Mutations in a minibinder against a Nocardia SRPBCC family protein

Target, an SRPBCC family protein from Nocardia (possibly one domain of it): MVEPIRRTLTISAPPAQVLSVVTDFENYPKWQKEVESAEVLDRDEQGRPLRAKMTAVAMGMKTSYEIAVTYSDGGVEWHLVEADSMTQNDTKYAARENGAGGTDLDCEMLLGLKFNLPEFMMKQIIAKGVNDNLKAIKKVAEAG

Starting binder, 85 residues: RRLSKEEKLARIRSFLSRSKKESSQSLVIKIFLTFFLDDDDDDDDDDDGHNIFFKILGLIEAIQKFADGQMSVDEVLEVIAKMFQ

Backbone model:
């Protein structure tokens, strides 16, 4: 049985600002070097992305994936529609107001790859990848 | 005792050069263990903007191309060296 990896990071920016960083997929190439481009395929009536196609390049190796995005009060989550190299990417962010004008940003991720790796490796990859994302989001949100 | 980047690459060259009977999965595992269990990545500057998710996907694709004969040992080593800059 696979369990999601959960991490939390405190960010000195309001929750709405933090969530806007998380969901502005077209801006990801500016702060996540491997993301070459993102295309928003569908938006809700408020203009928020509902579907996005991400293209990433790592060391000349290109991979693409498409996500479907769902919103909640103070949160966002997505799952794969299609992907070149992943079987599952269930990602959830929840931005909780921390009482000091900032945010405690929770991330849960469940990741599956088409290439099988041992569970201990997957756990390490997911945990570090989630922490990498949280730190990058913090840096962008706090700069803005 | 930590290995230098050059010592790690030499180990990986050995894995790749003797990989005829090894699966792509086994090679990826060995490379991961060489860099992640014996590497102090926590000291890396977060301003690099890199994410391990994509590094691992890039490694997997490189190893699969190597297994298919589409990349040489030297080409795979170059990819790996850039992955851990």
């Amino acid at each position: 049985m696979v369990e999601p990896i959960r991490r939390t990071l405190t960010i000195s920016a309001p929750p709405a600002q933090v969530l806007s960083v998380v969901t502005d997929f077209e801006n990801y190439p500016k702060w996540q070097k491997e993301v070459e481009s993102a295309e928003v395929l569908d938006r809700d009536e408020q203009g928020r992305p509902l579907r996005a196609k991400m293209t990433a390049v790592a060391m000349g190796m290109k991979t693409s994936y498409e996500i479907a995005v769902t919103y909640s009060d103070g949160g966002v989550e997505w799952h794969l529609v299609e992907a070149d190299s992943m079987t599952q990417n269930d990602t959830k962010y929840a931005a909780r107001e921390n009482g000091a004008g900032g945010t405690d940003l929770d991330c849960e991720m469940l990741l599956g790859l088409k290439f099988n790796l041992p569970e201990f490796m997957m756990k390490q990859i997911i945990a570090k990848g989630v922490n990498d994302n949280l730190k990058a989001i913090k840096k962008v949100a706090e700069a803005g | 005792r930590r290995l230098s980047k050059e010592e790690k690459l030499a180990r990986i060259r050995s894995f790749l050069s003797r990989s005829k009977k090894e699966s792509s999965q086994s090679l990826v595992i060995k490379i991961f263990l060489t860099f992640f269990l014996d590497d102090d990545d926590d000291d890396d500057d977060d301003d690099d903007g890199h994410n391990i998710f994509f590094k691992i996907l890039g490694l997997i694709e490189a190893i699969q191309k190597f297994a298919d004969g589409q990349m040489s040992v030297d080409e795979v080593l170059e990819v790996i060296a850039k992955m851990f800059q």

The target's site combines nonpolar residues, among them Met59, Met61, Leu113, Phe115, Met121 and Ile125, with polar ones such as Gln32, Glu34, Asp132 and Asn133. The binder meets it with helices 2, 3 and 4 and the acidic loop preceding helix 3. Every structure and every verdict on binding here is computed, not measured. Each round mutates the parent sequence, the best design up to that point.

Round 1. Introduce p.Ala62Gly and what you get is no real shift in predicted binding. Alanine, in helix 3, only grazes target Met61, as does glycine, so the methyl group seems to contribute little. The parent sequence stays.

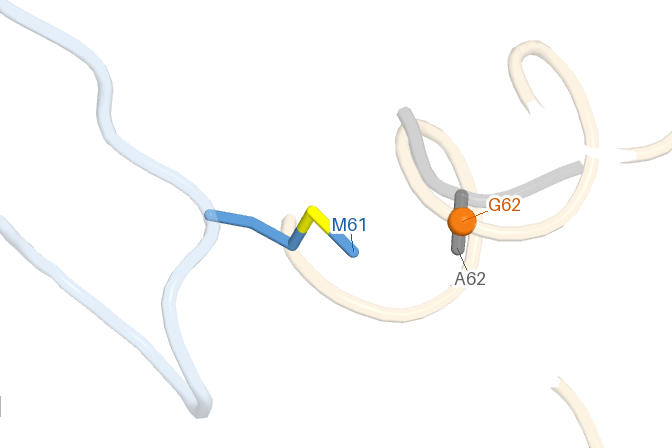
p.Ala62Gly beside target Met61, with the old side chain gray, the new one orange and target residues blue. Only one of the repeated predictions is pictured each time, with dashes for its possible hydrogen bonds; the description keeps to bonds found in a majority of the models.

Round 2. Predicted affinity following p.Phe32Tyr, p.His50Asp, p.Asn51Thr and p.Phe53Ser turns out lower. In the loop, Asp50 replaces a hydrogen bond to target Glu34 with like-charge proximity, and Thr51 loses asparagine's bonds to target Glu34, Gly129 and Asn133. In helix 3, Ser53 largely vacates the nonpolar patch around target Leu111, Ile125 and Ile126. The backbone bond from binder Ile52 to target Asp132 also goes. These losses probably outweigh Tyr32's new hydrogen bond to target Gln124, and the set is dropped.

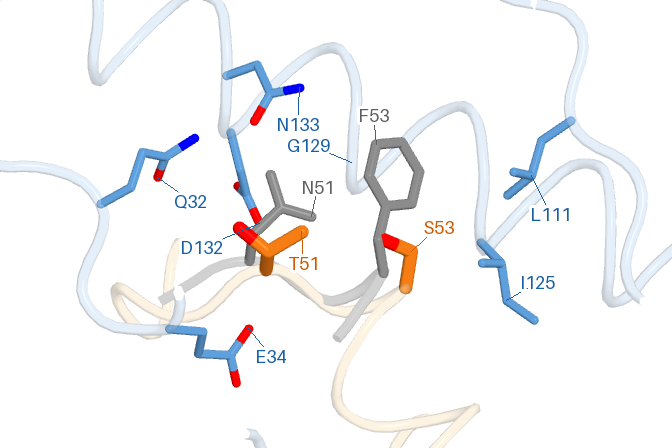
p.Asn51Thr and p.Phe53Ser with target Glu34, Leu111, Ile125, Gly129 and Asn133.

Round 3. With the parent sequence as the baseline, p.Phe32Gln, p.Asp41Ile, p.Leu57Val and p.Met71Glu lower predicted affinity. In helix 2, glutamine keeps target Met121 but loses Ile125. Val57 trades target Ser85 and Leu113 for Thr63, and Glu71 leaves target Met61. Ile41 reaches target Lys128, but reduced nonpolar coverage elsewhere may matter more. None is kept.

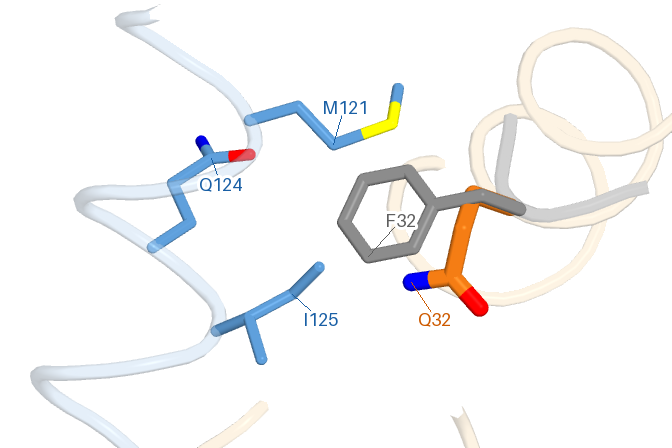
p.Phe32Gln with target Met121, Gln124 and Ile125.

Round 4. Introduce p.Gln25Asn, p.Asn51Arg, p.Val79Asp and p.Lys82Met and the model gives a decline in binding. Asn25 preserves glutamine's contacts, Asp79 still meets target Met59, and Met82 loses only a glancing touch. Arg51 bonds to target Gln32 and Asn133 but no longer to Gly129, while binder His50 and Ile52 lose their bonds to target Glu34 and Asp132. A disturbed loop is a plausible cause, though not an isolated one. The parent sequence stands.

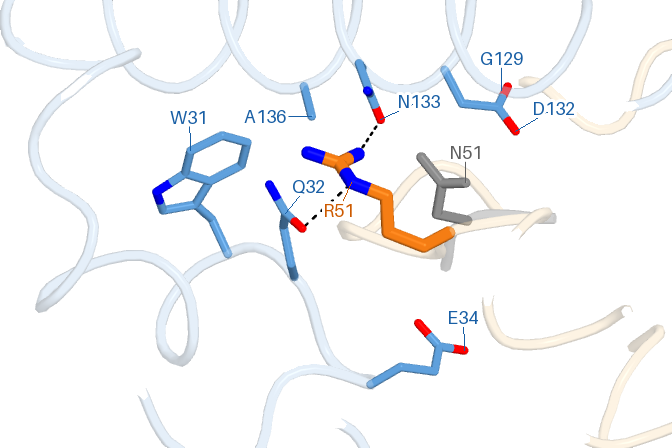
p.Asn51Arg with target Gln32, Glu34, Gly129, Asp132 and Asn133.

Round 5. Computed affinity following p.Phe54Met is essentially unchanged. This helix 3 position keeps target Glu34 and Ala56, gives up Gln32, Val35 and Tyr65, and gains Ala58. Binder Asn51 also loses its bond to target Gly129. A flexible nonpolar chain apparently substitutes for the ring, but is not adopted.

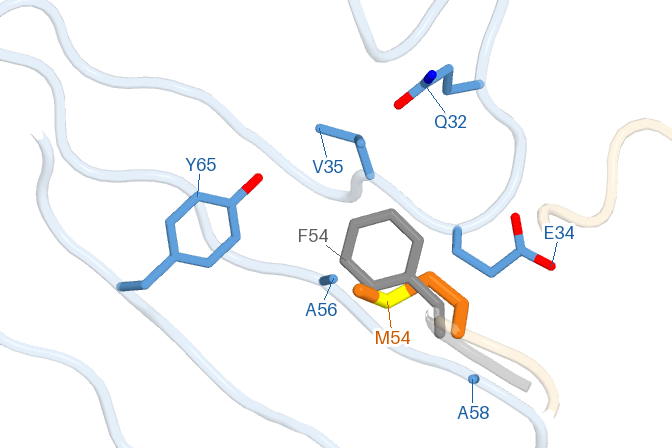
p.Phe54Met with target Gln32, Glu34, Val35, Ala56, Ala58 and Tyr65.

Round 6. Relative to the parent sequence, p.Phe32His, p.Ile56Ala and p.Met83Tyr lower modelled affinity. All retain their target partners: Met121 and Ile125 for His32, which adds a bond to Gln124; Ile125 for Ala56; and Met59 for Tyr83. Alanine offers less nonpolar surface, and binder Ile52 loses its bond to target Asp132, but with gains elsewhere the contacts give no clear explanation. The set is discarded.

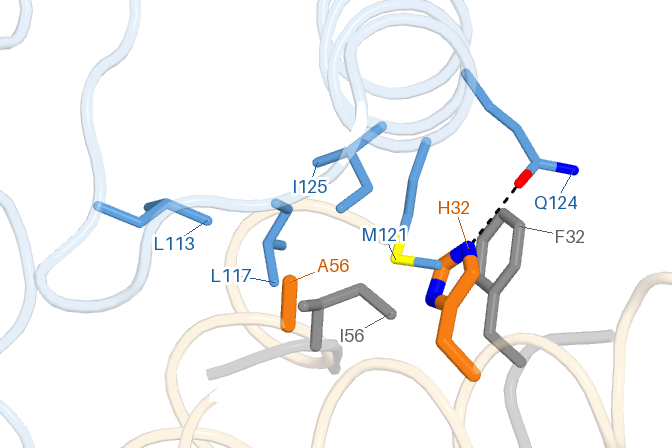
p.Phe32His and p.Ile56Ala with target Met121, Gln124 and Ile125.

Round 7. Introduce p.Asp47Glu, p.Asp48Trp and p.Glu61Leu and predicted binding stays about level. Loop residue 47 loses its salt bridge to target Lys139. Trp48 rests against that lysine, giving up a backbone bond to target Lys33, and Leu61 still meets target Met61. The lost bonds may be minor, or offset by the new packing. Nothing is carried forward.

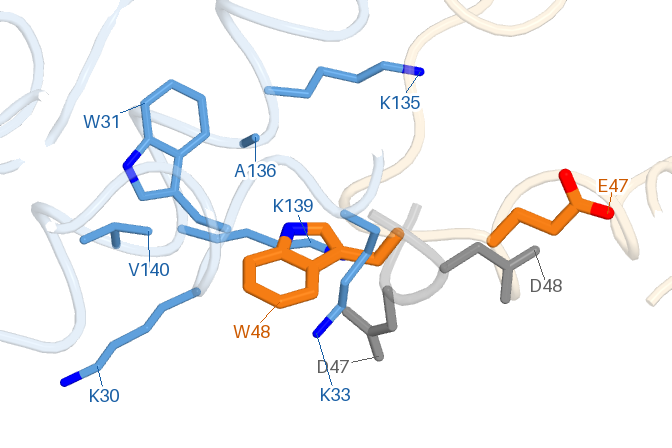
p.Asp48Trp and p.Asp47Glu with target Lys33, Lys135 and Lys139.

Round 8. Predicted affinity following p.Val79Arg turns out higher. Valine, in helix 4, simply lies against target Met59. Arginine keeps that contact and adds a hydrogen bond to the Met59 backbone, probably helped by its long chain and donor-rich tip. Binder Leu59 also joins target Met59, and binder Asp44 and Asp47 engage target Lys135. This becomes the parent sequence.

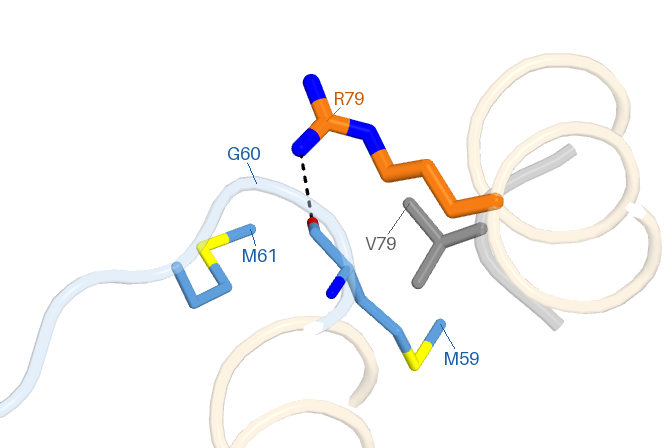
p.Val79Arg with target Met59, Gly60 and Met61.

Round 9. With the new parent sequence as the baseline, p.Phe32Tyr, p.Ile52Leu and p.Glu61Gln raise computed affinity. Tyr32 keeps a ring against target Met121 and Ile125 while bonding to Gln124. Leu52, early in helix 3, retains target Lys128 and Asp132 and adds Ile125. Gln61 stays beside target Met61. The credit cannot be divided, though tyrosine's return suggests its companions caused the decline in round 2. All three are kept.

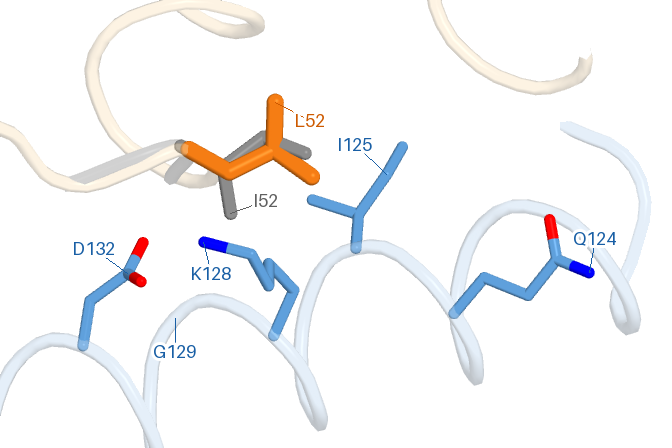
p.Ile52Leu with target Ile125, Lys128 and Asp132.

Round 10. Introduce p.Val28Ile, p.Asp43Gly, p.Asp45Ser and p.Lys55Arg and the prediction is no appreciable shift in binding. In helix 2, Ile28 keeps target Phe115 but loses Leu117, and binder Ile29 loses target Met121. Loop positions 43 and 45 have little contact to forfeit. Arg55 forms a salt bridge with target Glu34, perhaps balancing the losses. The parent sequence is retained.

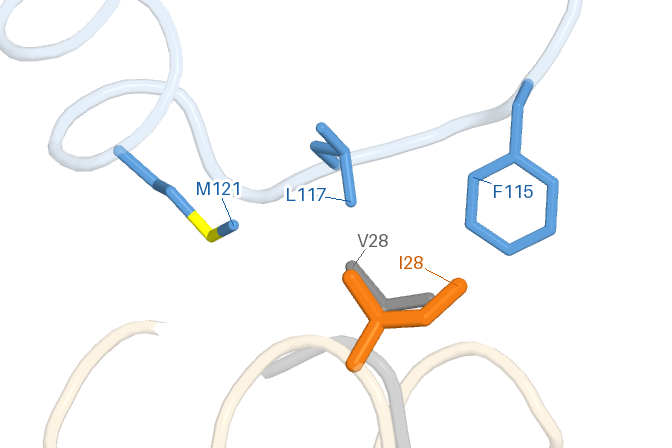
p.Val28Ile with target Phe115, Leu117 and Met121.

Round 11. Modelled affinity following p.Gln25Arg, p.Ile29Val, p.Asp48Lys and p.Lys55Leu is higher. In helix 2, Arg25 keeps target Phe115 and the bond to the Asn116 backbone, and reaches Pro118. Val29 holds target Pro118 but releases Met121, which binder Ile56 now contacts. Lys48 preserves the backbone bond to target Lys33, Leu55 settles against target Glu34, and binder Phe53 gains target Ile126. Better overall packing may explain the result, and all four enter the parent sequence.

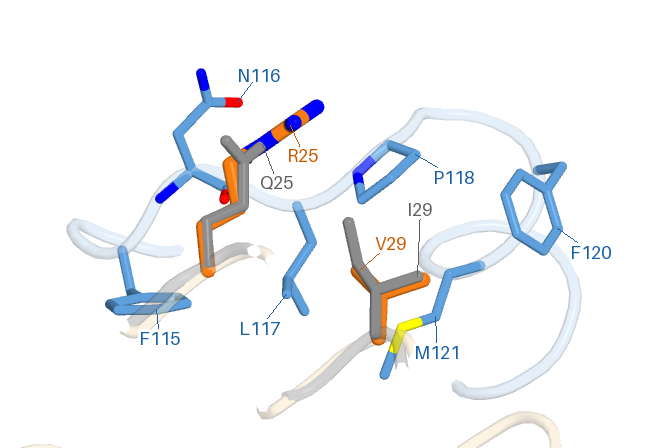
p.Gln25Arg and p.Ile29Val with target Phe115, Asn116, Pro118 and Met121.

Round 12. Against the parent sequence, p.Ser24Ala, p.Asp41Glu and p.Leu57Ile keep predicted affinity near baseline. Ala24 still touches target Phe115, and position 41 remains without a steady partner. Ile57 keeps target Leu113 and adds Thr63, while binder Ile56 loses target Met121. These conservative exchanges seem tolerated, but are not kept.

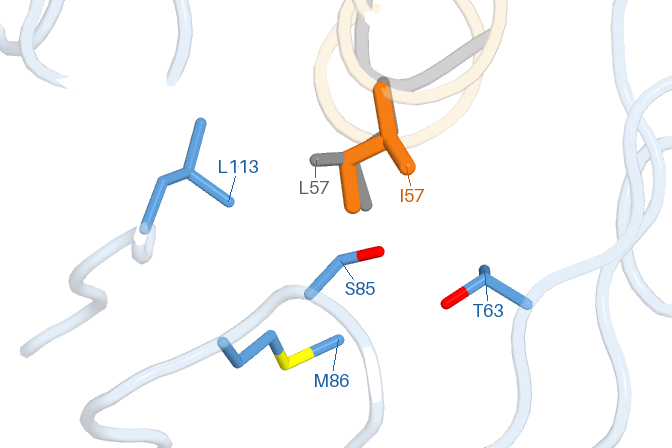
p.Leu57Ile with target Thr63 and Leu113.

Round 13. Introduce p.Asn51Lys and what you get is a predicted decline in binding. Lysine still bonds to target Glu34 and Asn133 but loses Gly129. Binder Leu52 loses its bond to target Asp132, and binder Tyr32 and Phe53 lose target Ile125 and Ile126, respectively. Since losing the Gly129 bond is tolerated in round 5, the wider disturbance is the likelier cause. The compact asparagine stays.

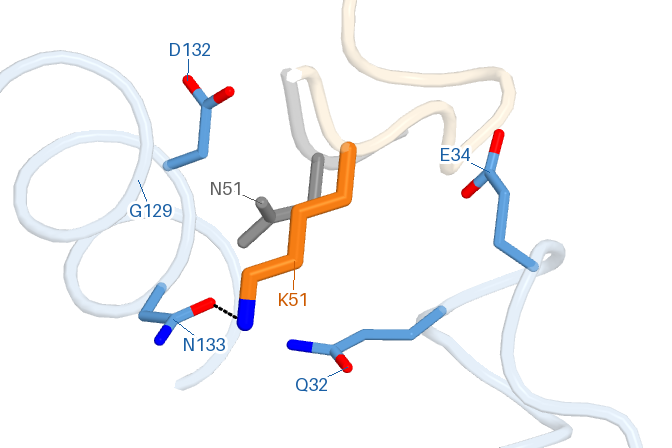
p.Asn51Lys with target Gln32, Glu34, Gly129, Asp132 and Asn133.

Round 14. Predicted affinity following p.Phe54Val, p.Leu57Ile, p.Leu59Lys and p.Arg79Ser turns out far lower. The binder cannot be placed reliably, so the new contacts are unknown. The set shrinks the side chain facing target Ala56 and Tyr65, puts a charge where leucine meets target Met59, and removes the arginine that bonds to Met59. Any of these could contribute; Ile57, tolerated in round 12, is less suspect. All are rejected.

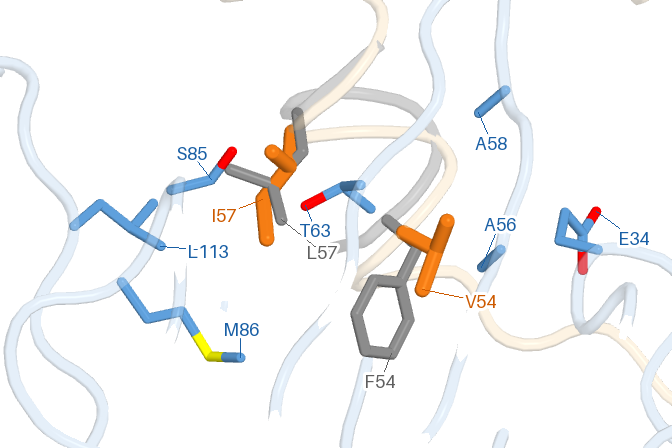
p.Phe54Val and p.Leu57Ile with target Glu34, Ala56, Thr63 and Leu113.

Round 15. With the parent sequence as the baseline, p.Phe54Leu leaves computed affinity about the same. Leucine retains target Gln32, Glu34 and Ala56 but not Tyr65. As with methionine, a sizeable nonpolar side chain appears sufficient. Phenylalanine remains.

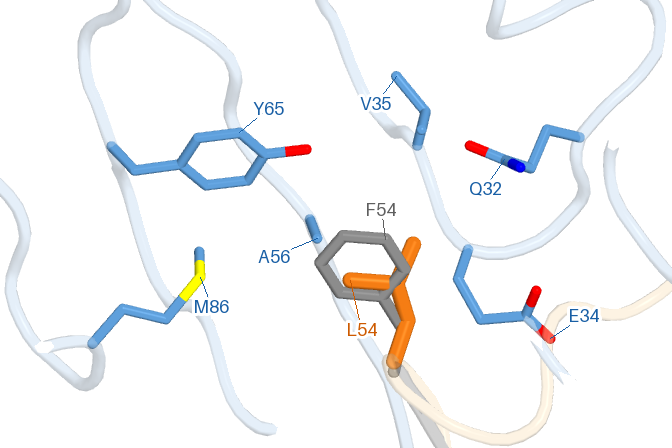
p.Phe54Leu with target Gln32, Glu34, Ala56 and Tyr65.

Round 16. Introduce p.His50Leu and the model returns a decline in binding. Leucine still touches target Lys33 but cannot supply histidine's side-chain hydrogen bond to Glu34. Binder Asn51 loses packing with target Gln32 and Gly129, and binder Leu52 its bond to target Asp132. Histidine probably helps position this loop, and is retained.

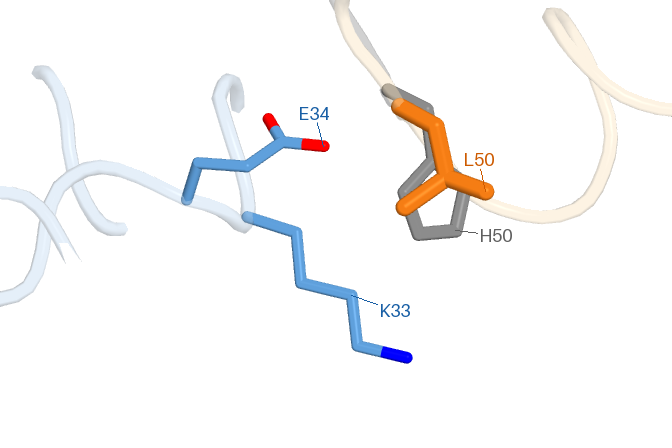
p.His50Leu with target Lys33 and Glu34.

The best design combines the mutations of rounds 8, 9 and 11. It is predicted to bind far better than the starting binder, with a confidently modelled interface.

Final binder: RRLSKEEKLARIRSFLSRSKKESSRSLVVKIYLTFFLDDDDDDDDDDKGHNLFFLILGLIQAIQKFADGQMSVDEVLERIAKMFQ

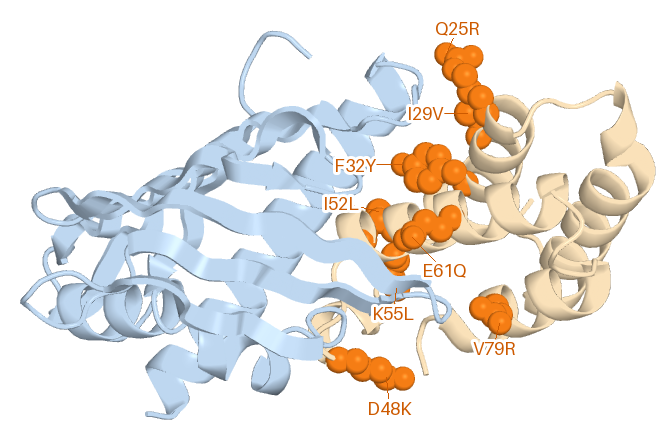
The final complex, with the target pale blue, the binder pale orange and side chains that differ from the start as orange spheres.

The predictions favor a nonpolar interface supported by well-placed hydrogen bonds. Binder His50 and Asn51 suit the polar patch at target Glu34, Gly129 and Asn133, and each worsens the prediction when replaced alone. Arg79, the only mutation shown to help by itself, pairs packing with a hydrogen bond at target Met59.

Binder position 54 accepts phenylalanine, leucine or methionine. On evidence from grouped mutations, the predictions also favor Tyr32 over target Met121 and Ile125, Arg25 by target Phe115 and Pro118, and substantial nonpolar side chains at binder positions 52, 53, 56, 57 and 59. They disfavor sets that shrink these nonpolar residues or make them polar, or that place an acid beside target Glu34. Above all, they caution against unsettling the entry to helix 3: every round that loses the backbone bond from binder residue 52 to target Asp132 has lower predicted affinity.